Substitutions in a minibinder against a Nitrosospira DUF4398 protein

The target was a DUF4398 domain-containing protein from an unclassified Nitrosospira.

Target sequence: MALFLPGLIASGTPNAYGEDTNQSNSSEYHIARAKYYEETAMNLSIKAREQEQLLEHYEEKSYLYGKRAQDLQAHTWALMRKYRRASMENLTKAADHRRIGSDLEKNNYFSSRQQEDELISN

Starting minibinder: QSDFKKLQRKIYKDSFELMVKLYQALRSSGVSPEDAAEVLKSFNSYFFKFTDILDKLEEKAEKED

In silico complex, binder last:
Amino acid sequence: MALFLPGLIASGTPNAYGEDTNQSNSSEYHIARAKYYEETAMNLSIKAREQEQLLEHYEEKSYLYGKRAQDLQAHTWALMRKYRRASMENLTKAADHRRIGSDLEKNNYFSSRQQEDELISN
Amino acid sequence: QSDFKKLQRKIYKDSFELMVKLYQALRSSGVSPEDAAEVLKSFNSYFFKFTDILDKLEEKAEKED
Repeated sequence: MALFLPGLIASGTPNAYGEDTNQSNSSEYHIARAKYYEETAMNLSIKAREQEQLLEHYEEKSYLYGKRAQDLQAHTWALMRKYRRASMENLTKAADHRRIGSDLEKNNYFSSRQQEDELISN
Repeated sequence: QSDFKKLQRKIYKDSFELMVKLYQALRSSGVSPEDAAEVLKSFNSYFFKFTDILDKLEEKAEKED
């Protein structure tokens, strides 16, 4: 049961190896941060789904809980809301990092092509 | 008690599911991860605006003002 796209879950390619001193300027660093935030968002969405299922249980079986039924439903709803908002906040952070990584990658490619052309010609 | 609470819960649930489906559709159509993520960022901005308003309306309705 995959709640997220396969592209949101990277299967363990941590390219954080090798960049030590200036990580915020590395495309690989930002892509790794994006994947971290995407994984975090997935975990939070799983927690939200668990609360959703529990809320459905409390609503369907409210007669089992007597006077506590409304308090259990309110608490479960509050947790579900919290986890879904946190999940979406993490996806926003992931998107910011993916944009930065893409921009850095394009800049590095352009610079390398200019240097190569200069070396070849005269 | 609350048809409004049921509506609010449906909006939270359906908006998240729509976001996931939107990302999937964008990527399947060949949109880059970076561009698809920018669409999701925009979607999340509206989601927070909608849910903040709904939360305040729920608070107002509970006070019966």

All structures and binding outcomes here were predicted by computation, and none was measured in an experiment.

The first candidate, Q24F + D55S, showed a large decrease in predicted affinity from the starting design. Gln24, in the binder's first helix, had made no steady target contact, while Asp55, in its second, had formed a salt bridge with target Arg81. Serine cannot supply that charge, but the candidate could not be placed reliably on the target, leaving the cause uncertain.

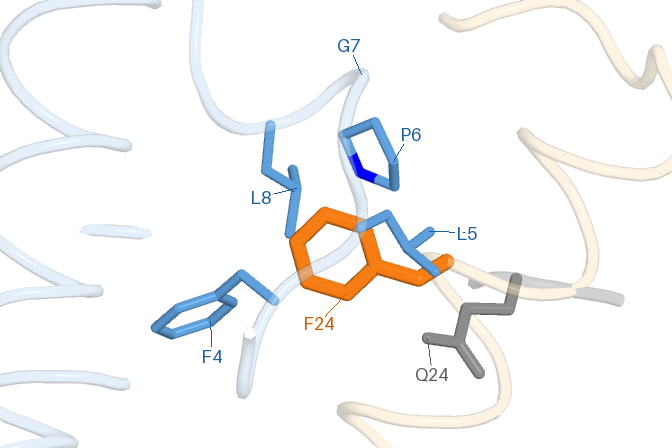
Q24F laid onto the earlier pose near target Phe4, Leu5 and Pro6, with the old side chain gray, the new one orange and target residues blue. The close-ups each come from a single predicted structure, whose polar contacts are dashed; a bond that most other predictions lack is treated as absent in the text.

K13E + F16A was predicted to bind more weakly. In the first helix, binder Lys13 had paired with target Glu52, and binder Phe16 had rested against target Ser45, Arg84 and Met88. No dependable pose emerged, though charge repulsion or loss of the ring could each have hurt.

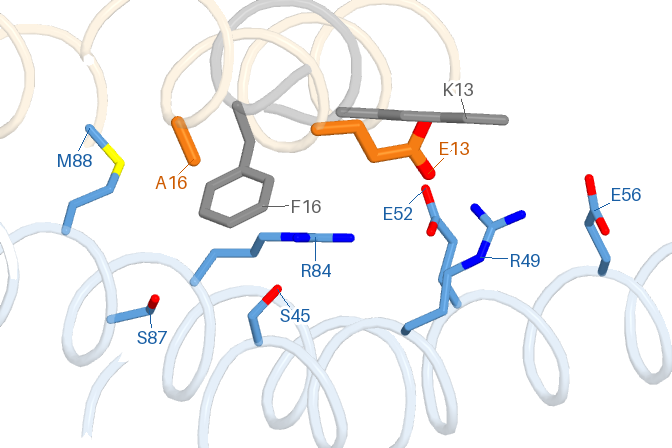
K13E + F16A with target Ser45, Glu52, Arg84 and Met88.

Y12F ranked lower than the starting design. Binder Tyr12, in the first helix, had lain against target Trp77 and Arg81. Phenylalanine removes only the hydroxyl, yet the binding mode became uncertain, which those contacts did not explain.

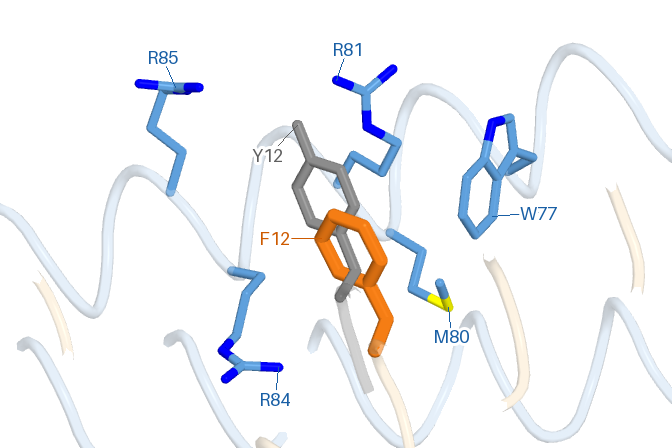
Y12F beside target Trp77, Arg81 and Arg84.

With V20F + D55Y, predicted affinity fell sharply. Binder Val20, in the first helix, had had no lasting target contact, and tyrosine at 55 removed the charge facing target Arg81. The added bulk may also have been hard to accommodate, but there was no trustworthy pose to inspect.

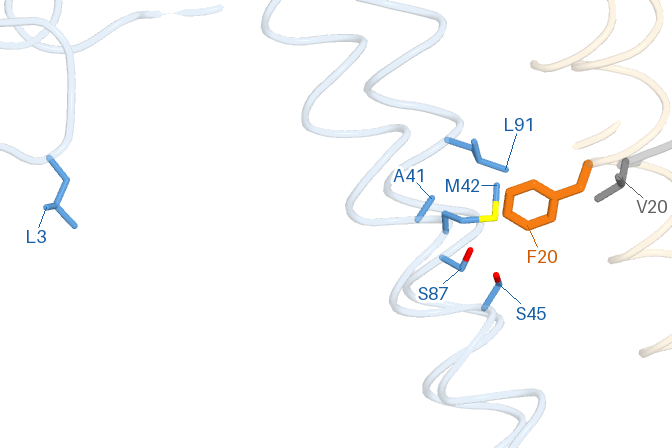
V20F near target Ala41, Met42, Ser45 and Leu91.

Q1N + F47M made predicted binding much weaker and left the pose unresolved. Binder Gln1, at the chain's tip, had not engaged the target, whereas Phe47, in the second helix, had leaned on target Met88. Trading a rigid ring for a flexible chain was the likelier cause, though it was not tested alone.

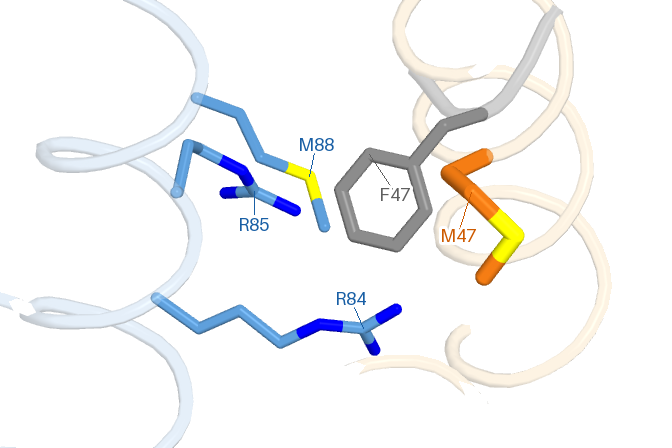
F47M with target Arg84, Arg85 and Met88.

Y12R + F48W ranked far lower, with no reliable placement. Arginine put a positive charge where binder Tyr12 had touched target Arg81. Tryptophan enlarged binder Phe48, which had fitted against target Arg85, Met88 and Glu89 from the second helix. Repulsion and crowding were both plausible.

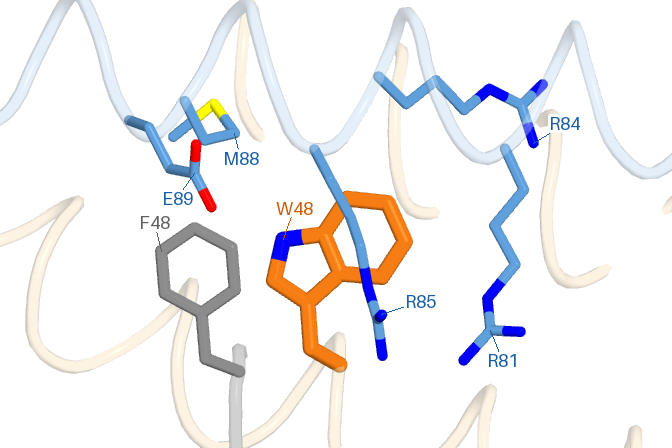
F48W near target Arg85, Met88 and Glu89.

Predicted affinity decreased with T51S + E58V. In the binder's second helix, Thr51 had hydrogen-bonded to target Arg85, and Glu58 had formed a salt bridge with target Arg81. Serine keeps a hydroxyl and valine loses the charge, but the uncertain structure could not show which mattered.

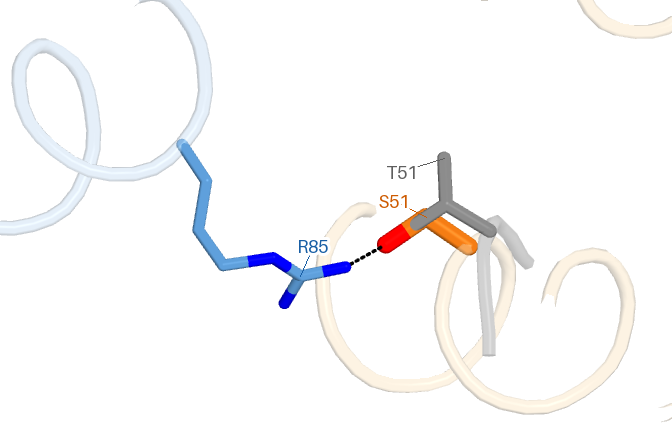
T51S beside target Arg85.

Q24F alone was predicted to bind more weakly and gave no credible pose. Binder Gln24 had lacked a steady target partner, so no lost contact explained this. The drop was smaller than with Q24F + D55S, suggesting that D55S had carried its own cost.

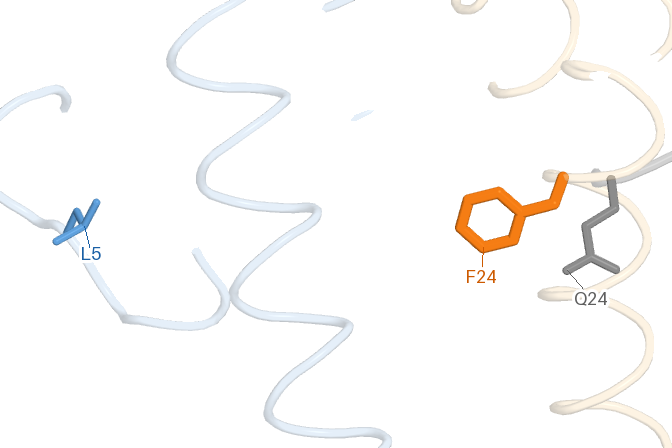
Q24F near target Leu5.

For Y12F + D55W, predicted affinity fell steeply, and the pose was again in doubt. Since Y12F alone had cost less, tryptophan probably added harm by displacing binder Asp55 from its salt bridge with target Arg81.

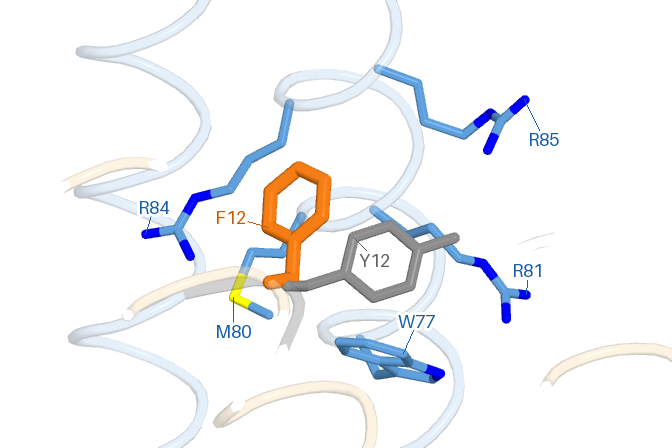
Y12F laid onto the earlier pose beside target Trp77 and Arg81.

E58D ranked lower. Aspartate keeps the charge of binder Glu58 but is shorter and less suited to helices, so it may have reached target Arg81 poorly. No well-defined complex was available to check this.

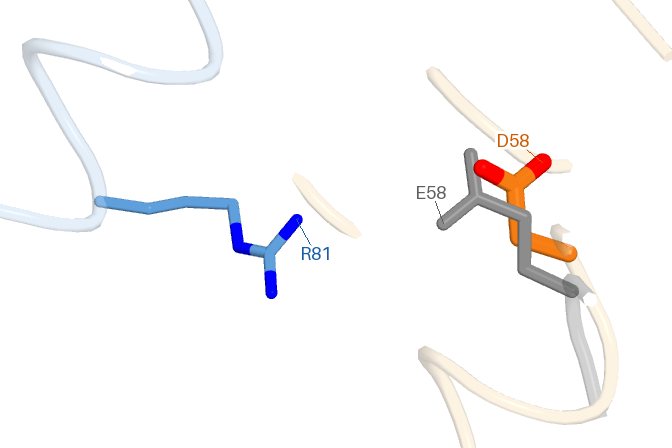
E58D beside target Arg81.

K13P + E34D was predicted to bind much more weakly, without a settled pose. Proline removed the charge that binder Lys13 had offered target Glu52 and may have disrupted the first helix. Aspartate shortened binder Glu34, which had touched target Arg98 and Ser102 from the second.

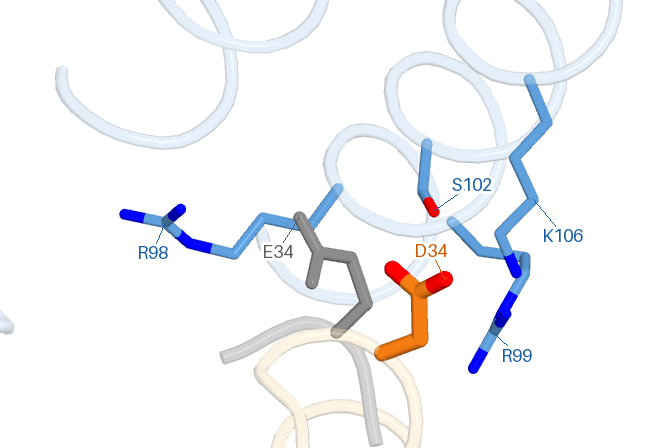
E34D laid onto the earlier pose near target Arg98, Arg99 and Ser102.

With S2K + P33E, predicted affinity rose, and this candidate replaced the starting design as the best design so far. Binder Ser2 had made no steady contact, and Lys2 only grazed target Gln70. Early in the second helix, binder Pro33 had rested against target Arg98, and Glu33 now formed a salt bridge with it. That pairing may have helped, although neither substitution was tested separately.

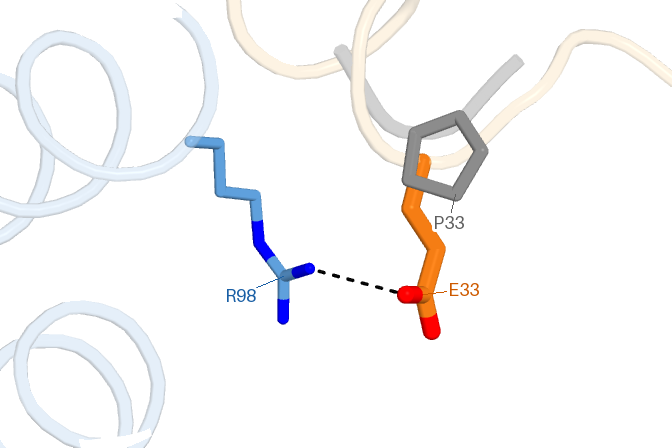
P33E beside target Arg98.

V31L brought a large increase in predicted affinity and was carried forward. Neither valine nor leucine, in the loop between the binder's helices, held a target contact, but the pose shifted. Binder Tyr23 gained a hydrogen bond to target Glu38 and settled against it and Leu91. Meanwhile, binder Glu33 and Glu38 lost their salt bridges to target Arg98 and Arg99, respectively, and binder Lys41 left target Ala95. Leucine probably acted indirectly, by changing how the helices sat on the target.

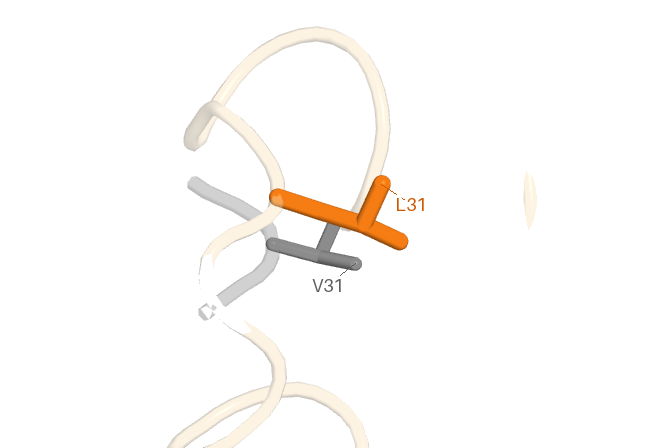
V31L with the old binder laid onto the new pose and no target residue close enough to draw.

R9M + F16Y ranked lower than the best design so far. Binder Met9, in the first helix, kept Arg9's contacts with target Leu55 and Trp77 and added Met80, but lost the salt bridge to Glu59. Binder Tyr16 hydrogen-bonded to target Ser87 but no longer touched Arg84. The pose shifted, restoring the salt bridges to target Arg98 and Arg99 while binder Tyr23 lost its hold on target Glu38 and Leu91. This mirrored V31L, suggesting that the Tyr23 arrangement was worth more than those bridges.

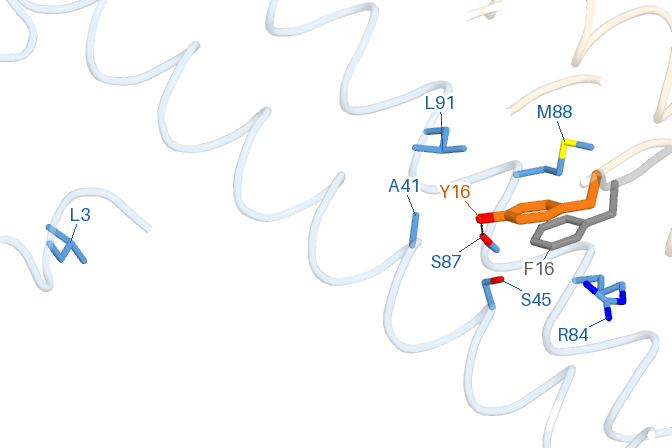
F16Y among target Ser45, Arg84, Ser87 and Met88.

Predicted binding was much weaker with E17D + E33L. Binder position 17, in the first helix, had no steady target contact before or after. Binder Glu33 had lain against target Arg98 and Ser102, whereas Leu33 merely brushed them and Arg99. Binder Tyr12 also lost contact with target Arg85, and new salt bridges from binder Arg27 and Lys41 to target Glu38 and Asp96 did not compensate. Leucine may have suited the positive patch poorly, or aspartate may have weakened the helix.

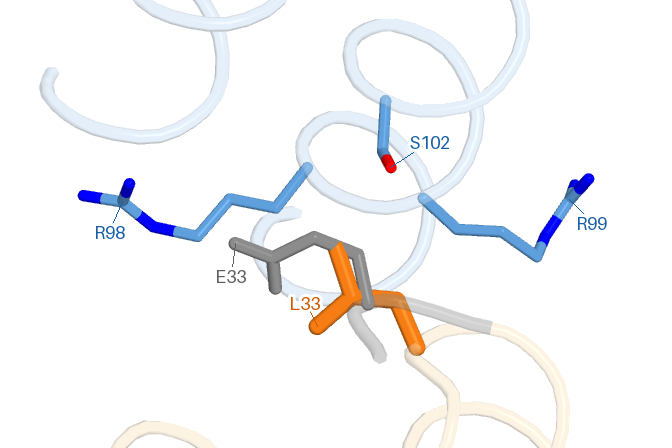
E33L near target Arg98, Arg99 and Ser102.

Y12D + F48N was predicted to bind more tightly and became the best design so far. Binder Tyr12 had touched target Trp77, Arg81 and Arg85; Asp12 kept Trp77 and formed a salt bridge with Arg84. Binder Asn48 only skimmed target Arg85, giving up Phe48's packing against it and Glu89. Binder Asn44 gained a hydrogen bond to target Glu89 and contact with Thr92, while binder Glu58 lost its bridge to target Arg81. An acid plausibly suited this arginine cluster, although F48N may have shared the credit.

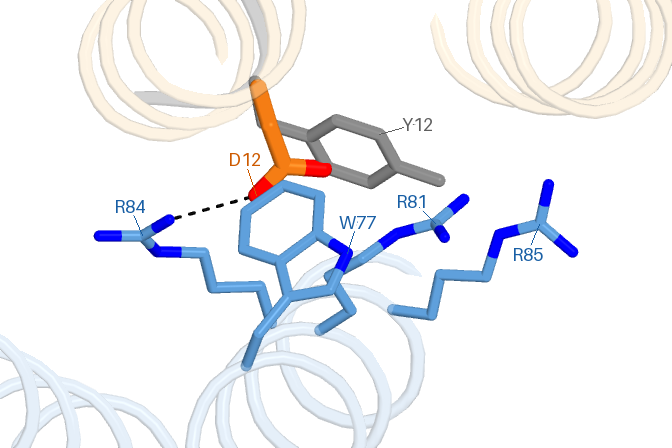
Y12D among target Trp77, Arg81, Arg84 and Arg85.

D12Y + E33P lowered predicted affinity greatly. Binder Tyr12 touched target Arg81 and Arg84 but lost Asp12's salt bridge and its contact with Trp77. Binder Pro33 reached only target Arg98, where Glu33 had also met Arg99 and Ser102. Binder Met19, Tyr23 and Phe43 lost contacts with target Leu91, Ala94 and Met88, respectively. Both reversions removed an acid near arginines, a likely cost, though their effects could not be separated.

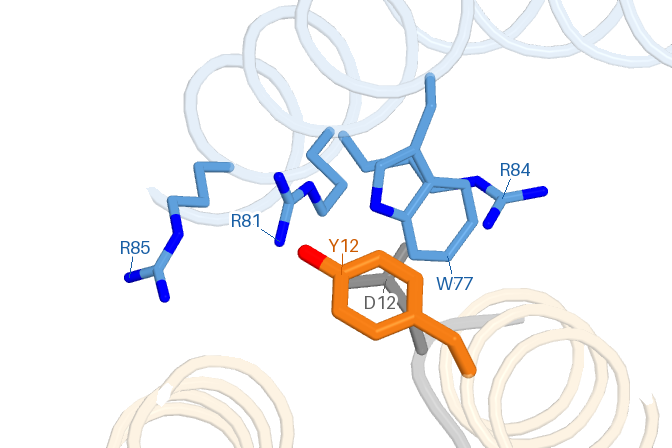
D12Y among target Trp77, Arg81, Arg84 and Arg85.

The best design overall carried S2K + Y12D + V31L + P33E + F48N. It ranked far higher than the starting design, with a confidently predicted interface.

Final minibinder: QKDFKKLQRKIDKDSFELMVKLYQALRSSGLSEEDAAEVLKSFNSYFNKFTDILDKLEEKAEKED

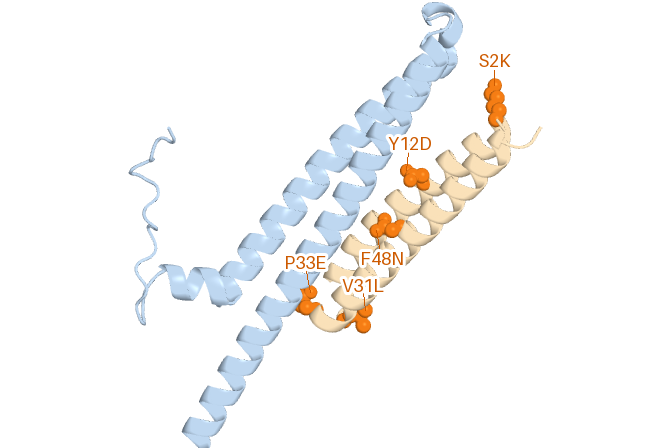
The final complex, with the target pale blue, the binder pale orange and side chains that differ from the start shown as orange spheres.

For this target, the predictions favored a hydrophobic center flanked by complementary charges. Binder Phe16, Met19, Phe43 and Phe47 surrounded target Met88, while binder Tyr23 lay against target Leu91, Ala94 and Ala95 and hydrogen-bonded to target Glu38. Leucine at binder loop position 31 appeared to support that arrangement, and it was the only substitution shown to help by itself.

The target's arginines were best met with acids: binder Asp12 at Arg84, Asp52 at Arg85, Asp55 at Arg81 and Glu33 near Arg98 and Arg99. Positive binder Arg9 and Lys13 paired with target Glu59 and Glu52, and polar binder Asn44 and Thr51 hydrogen-bonded to target Glu89 and Arg85. Position 48 did not need a ring, at least alongside Asp12.

The predictions argued against phenylalanine at binder position 24, phenylalanine in place of Tyr12, and shortening Glu58. Less certainly, because the substitutions came in pairs, they disfavored removing the charges at 9, 13, 33 or 55, replacing Phe16 or Phe47, and adding bulk at 20 or 48. Extra salt bridges did not reliably raise predicted affinity, particularly when binder Tyr23 lost its place.